The target was a DUF1737 domain-containing protein from Alphaproteobacteria.

Target sequence: MTLYRFLTEDDTQAFCHKVSEAIAKGWTPYGDPQYAFDAARGVMRCGQAVTKEVDTPYSPDMKLGAQ

Starting minibinder sequence: GNVEIDFEVSEDGDLPMSWAEEYKKLKAKSATITFTLENGDELVAEVEDVDPGSKLFMMALAPIMRLFKEWRAKMKLHN

The predicted pose of the binder on its target:
């Protein structure tokens, strides 16, 4: 089973921490980080796709952030 | 909050982009999307804290599309 997350955060050190935490949990960055201005929030937003391979079937109760 | 959307995907099918339309129609902020191949293998994608129709949402689409093509191509090699 292949898992994908699109990690998002404001363009701050919090984004770097969020990506680093995912890597520590076994997620692999997939592609380059993305940057976009969010006019509704008035800030730059960052996105990073990450992937992970698991043998366990997905369930609706499973939170991917906790994997 | 979270919207759950499930697809069964044929060997020859394109990425079912209707998940993006469903996300927008439901005014979702997050979604868990499950693609299931005919052999029962799964690709599960999660998008969090992304406004429908935003530039960041559009940027999430390209990696999902690329990953889907790679995942399906890998399954064909093991068929």
């Amino acid at each position: 089973m292949t898992l994908y997350r699109f990690l998002t955060e404001d363009d701050t050190q919090a984004f770097c921490h969020k990506v680093s935490e995912a890597i520590a949990k076994g997620w692999t960055p997939y592609g380059d980080p993305q940057y976009a201005f969010d006019a509704a929030r008035g800030v730059m937003r960052c996105g990073q796709a990450v992937t992970k391979e698991v043998d366990t079937p997905y369930s609706p109760d499973m939170k991917l952030g906790a994997q | 909050g979270n919207v759950e959307i499930d697809f069964e995907v044929s060997e020859d099918g394109d990425l079912p982009m209707s998940w993006a339309e469903e996300y927008k129609k439901l005014k979702a902020k997050s979604a868990t999307i499950t693609f299931t191949l005919e052999n029962g293998d799964e690709l599960v994608a999660e998008v969090e804290d992304v406004d429908p129709g935003s530039k960041l949402f559009m940027m999430a689409l390209a990696p999902i599309m690329r990953l889907f093509k790679e995942w399906r191509a890998k399954m064909k090699l093991h068929n």

Every structure and binding effect here was computed, not measured.

## A45G and K55L

We began with A45G and K55L, and predicted affinity decreased. The binder's A45, in its third strand, had rested against target Y4, while K55, in its second helix, grazed target A36. The mutant could not be placed reliably on the target. Glycine may have loosened the strand, but neither swap was tested alone.

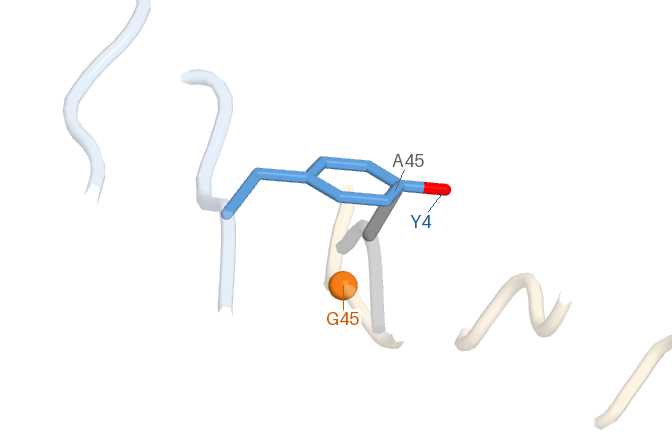
A45G beside target Y4, with the old side chain gray, the new one orange and target residues blue. Only one of the repeated predictions is pictured each time, with dashes for its possible hydrogen bonds; the description keeps to bonds found in a majority of the models.

## L67F

With L67F, predicted affinity increased, and this mutant became the parent sequence. Like leucine, phenylalanine reached from the second helix to target T2, Y4, Y30 and T51. The partners were the same, so perhaps the larger ring fitted this tyrosine-lined patch better.

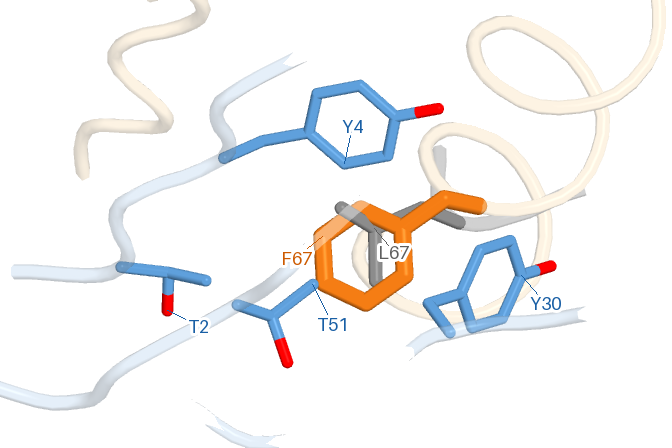
L67F among target T2, Y4, Y30 and T51.

## E46W and K55F

Combining E46W with K55F sharply decreased predicted affinity. The binder's E46 had made backbone hydrogen bonds with target Y4 and F6 and a salt bridge with R5. Tryptophan could not supply that charge, a plausible cost, but without a trustworthy model of the complex, the share of K55F was unknown.

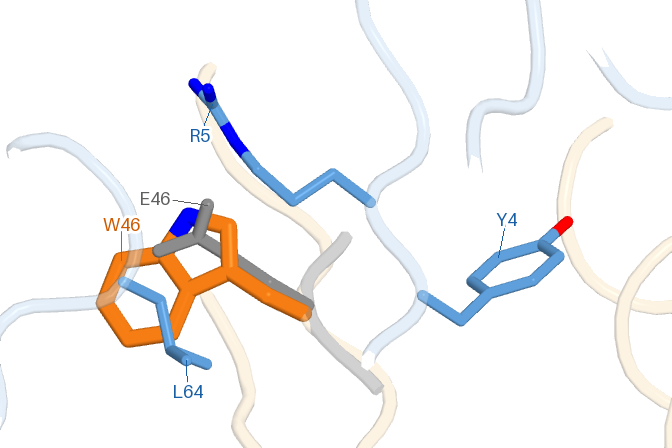
E46W near target Y4, R5 and L64.

## E46D and I64W

E46D with I64W also brought a large decrease in predicted affinity. Yet aspartate kept the strand pairing and the bridge to target R5, and tryptophan, like isoleucine, touched target Y4. Further along, binder D49 and D51 lost their salt bridges to target R41. The local contacts did not explain the drop.

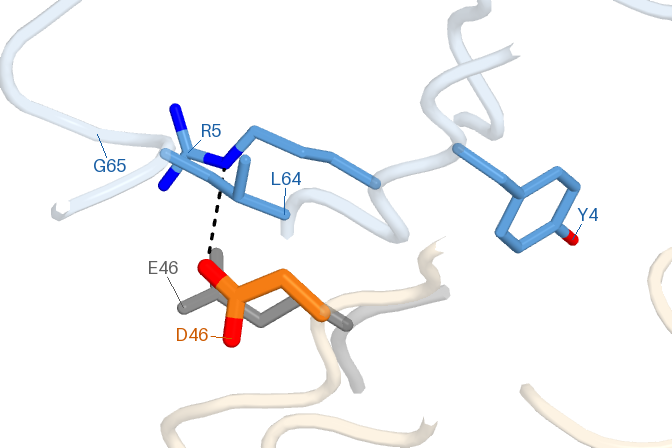
E46D near target Y4, R5, L64 and G65.

## E48R and L56V

Predicted affinity decreased steeply with E48R and L56V. The binder's E48 had paired with target R5 and K18, whereas arginine put a like charge beside R5. In the helix, L56 had covered target F6, T8, Q34, A36, R45 and C46, and the shorter valine reached only R45. Repulsion, lost packing or both could have been responsible.

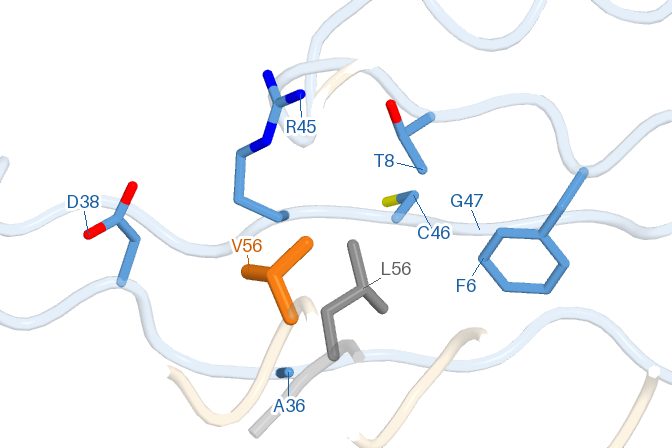
L56V with target F6, T8, A36, R45 and C46.

## E42K and P63D

The swaps E42K and P63D increased predicted affinity, and both entered the parent sequence. Lysine kept the backbone bond to target T2 and leaned against M1. Proline had only brushed target Y4 and Y30, while aspartate hydrogen-bonded to Y4 and lay against Y30. Removing a helical proline might also have helped, though the two swaps were never separated.

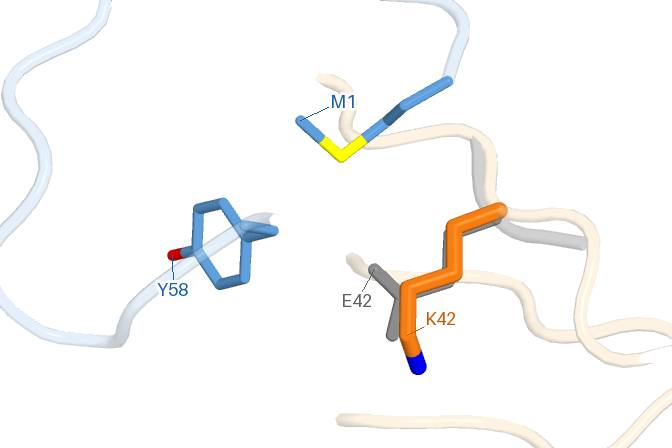
E42K beside target M1 and Y58.

## A60W and F67K

For A60W with F67K, predicted affinity decreased. Tryptophan met target F6, just as alanine had. Lysine still touched target Y4, Y30 and T51 but lost T2. A flexible, charged chain probably replaced the ring poorly, although the bulk at binder position 60 may have mattered too.

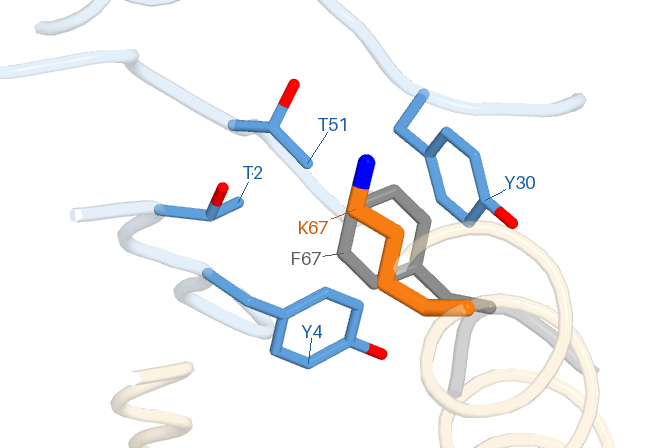
F67K among target T2, Y4, Y30 and T51.

## D49K

D49K alone caused a large decrease in predicted affinity. This binder loop residue had formed salt bridges with target R41 and R45. Lysine kept the hydrogen bonds involving the backbone but gave up those bridges, and nearby binder D51 let go of R41 as well. The arginines apparently favored an acidic partner.

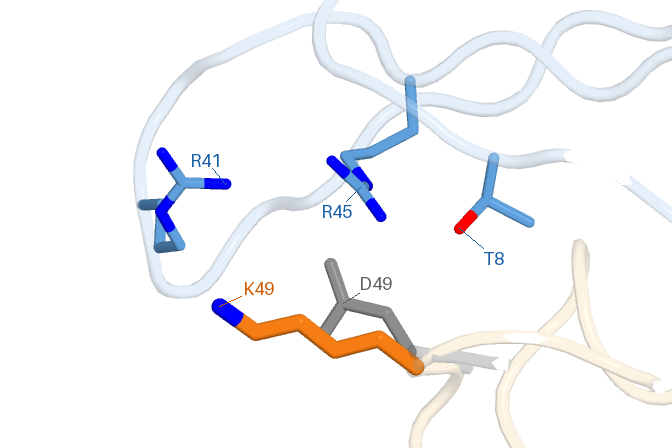
D49K near target T8, R41 and R45.

## M59S and I64V

M59S with I64V left predicted affinity essentially unchanged, so the parent sequence stayed. Serine touched target Q34 instead of methionine's Y35 and A36, and valine remained on Y4. Smaller side chains seemed tolerable at this pair of helix positions. Notice that binder D49 lost its bridge to target R41 here, so that contact alone was probably not decisive.

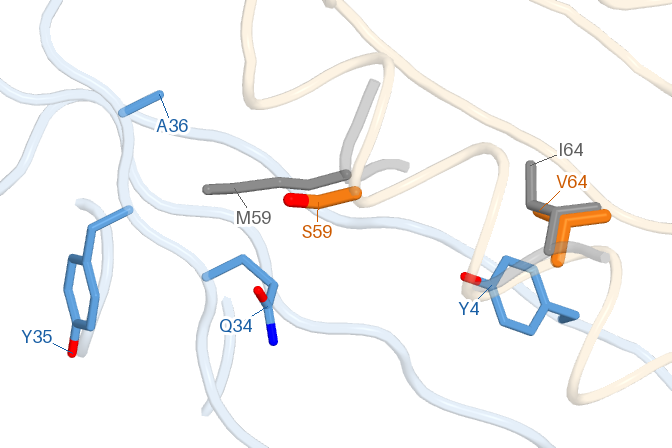
M59S and I64V with target Y4, Q34, Y35 and A36.

## K55I and E70W

After K55I and E70W, predicted affinity decreased greatly. Isoleucine sat more firmly on target A36 than lysine had. However, binder E70 had hydrogen-bonded to target Y30 and rested against it, and tryptophan hardly reached that residue. The added nonpolar contact may not have made up for the missing polar one.

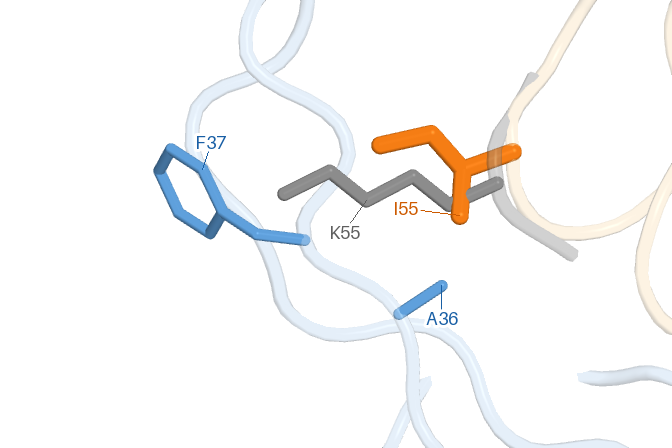
K55I beside target A36 and F37.

## D63I and E70G

Pairing D63I with E70G decreased predicted affinity by a wide margin. The two binder acids had hydrogen-bonded to target Y4 and Y30, respectively, and neither new side chain could do so. Glycine also tends to destabilize helices. These remained guesses, since no dependable binding arrangement emerged.

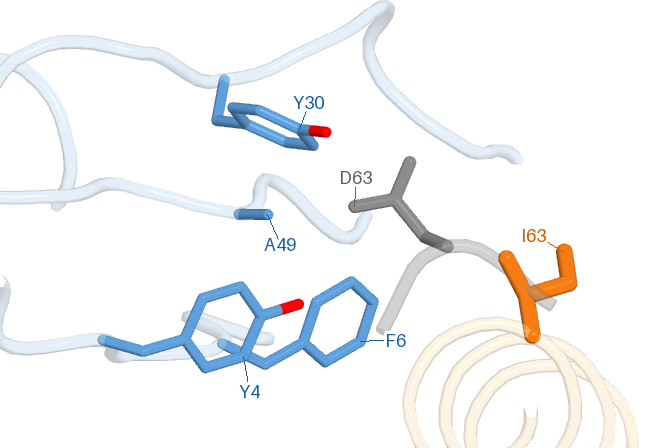
D63I near target Y4, F6, Y30 and A49.

## E48D and D49H

E48D together with D49H decreased predicted affinity. Although still acidic, the shorter side chain at binder position 48 no longer bridged to target R5, suggesting that reach mattered as well as charge. Histidine lost the bridges to target R41 and R45, as lysine had, and either loss could have contributed.

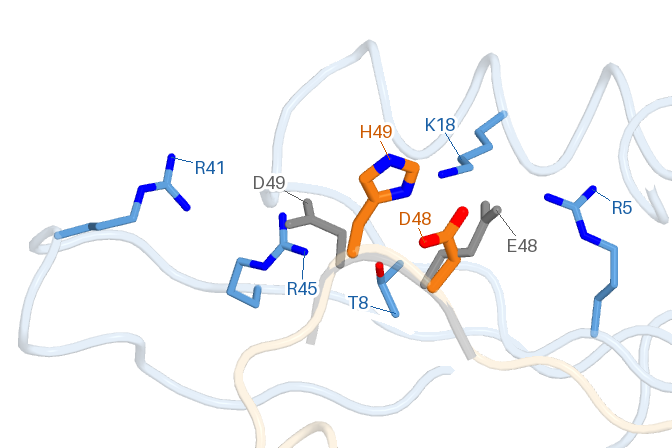
E48D and D49H with target R5, T8, K18, R41 and R45.

## D63W

A large decrease in predicted affinity followed the single swap D63W. Tryptophan spread across target F6, Y30, G31 and Q34 and hydrogen-bonded to Q34. But aspartate's bond to target Y4 disappeared, as did the binder loop's bridges to target R41. Broader contact was not enough, perhaps because the bulky ring shifted how the binder sat.

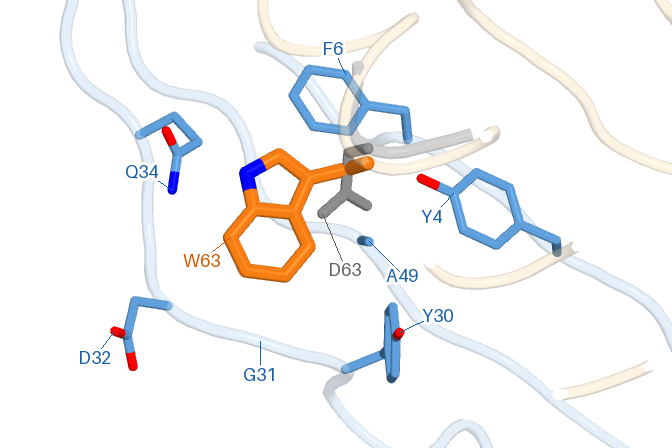
D63W among target Y4, F6, Y30, G31 and Q34.

## V44M and I64F

With V44M and I64F, predicted affinity decreased. Methionine preserved the strand pairing and its contacts with target Y58 and L64, but traded L3 for M62. Phenylalanine stayed on target Y4, while neighboring binder D63 switched its hydrogen bond from Y4 to Q34. Crowding near Y4 was one possible cause, and losing valine's strand-friendly branching another.

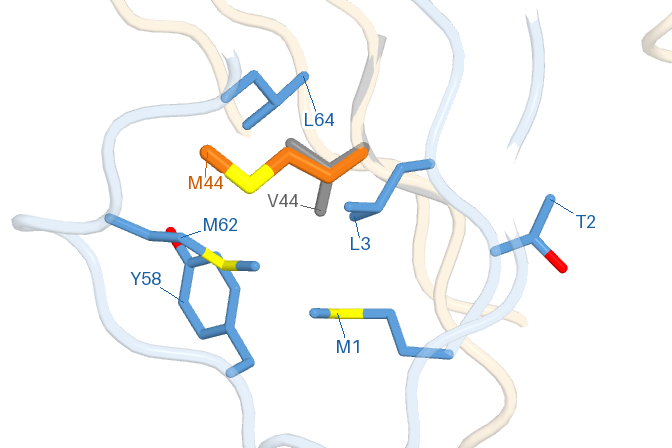
V44M near target L3, Y58, M62 and L64.

## D6E and V44I

Predicted affinity increased with D6E and V44I, and both were carried into the parent sequence. Isoleucine retained valine's backbone bonds and its contacts with target L3, Y58 and L64, and extended to M1. Glutamate, in the binder's first strand, merely skimmed target Y58, where aspartate had no lasting contact. Fuller packing at position 44 seemed the likelier explanation, though it was not isolated.

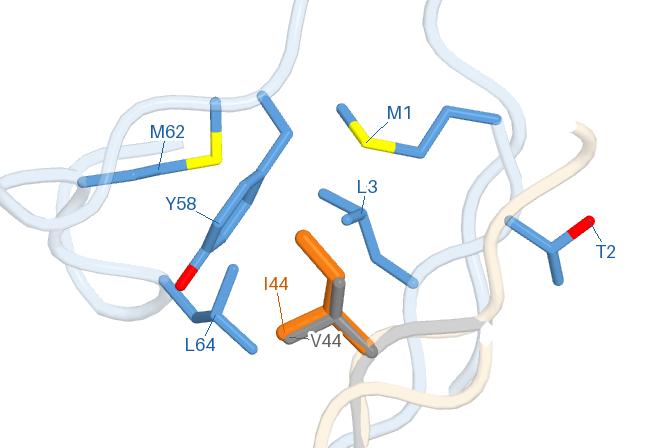
V44I among target M1, L3, Y58 and L64.

## M17K and T34V

M17K with T34V decreased predicted affinity. Position 17, in the binder's first helix, made no consistent target contact before or after. In the second strand, valine pressed more closely on target Y58 than threonine had, while binder M59 lost target A36. These small changes offered no clear explanation.

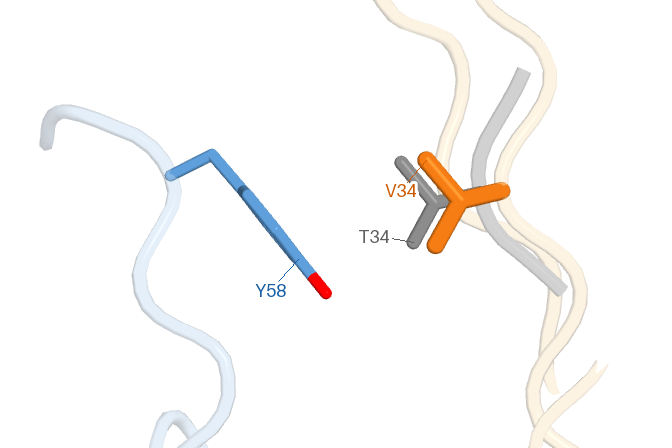
T34V beside target Y58.

## The design and its lessons

The best design carried D6E, E42K, V44I, P63D and L67F. Its predicted affinity had increased greatly over the start, and its interface was modelled with confidence.

Final sequence: GNVEIEFEVSEDGDLPMSWAEEYKKLKAKSATITFTLENGDKLIAEVEDVDPGSKLFMMALADIMRFFKEWRAKMKLHN

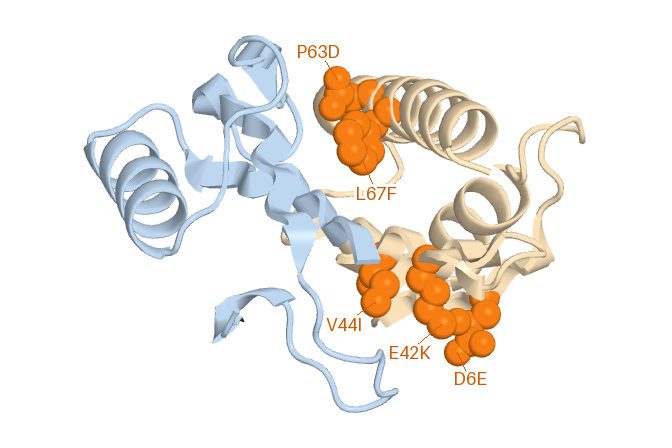
The final complex, with the target pale blue, the binder pale orange and side chains that differ from the start as orange spheres.

So what did this target want? The predictions favored a binder strand, through positions 42 to 46, that paired its backbone with target T2, Y4 and F6, with a branched nonpolar residue such as isoleucine at 44. Next came acids facing the target's basic patch: glutamate at 46 and 48 for R5 and K18, and aspartate at 49 for R41 and R45.

Along the binder's helix, they favored leucine at 56 over target F6, phenylalanine at 67 against Y4 and Y30, and acids at 63 and 70 to hydrogen-bond with those tyrosines. Positions 59 and 64 tolerated smaller residues together.

The clearest things to avoid were lysine at binder position 49 and tryptophan at 63, each predicted to be costly by itself. Paired swaps also cautioned against a positive charge at 48, a shorter residue at 56, aromatic bulk at 64 and giving up the acid at 70.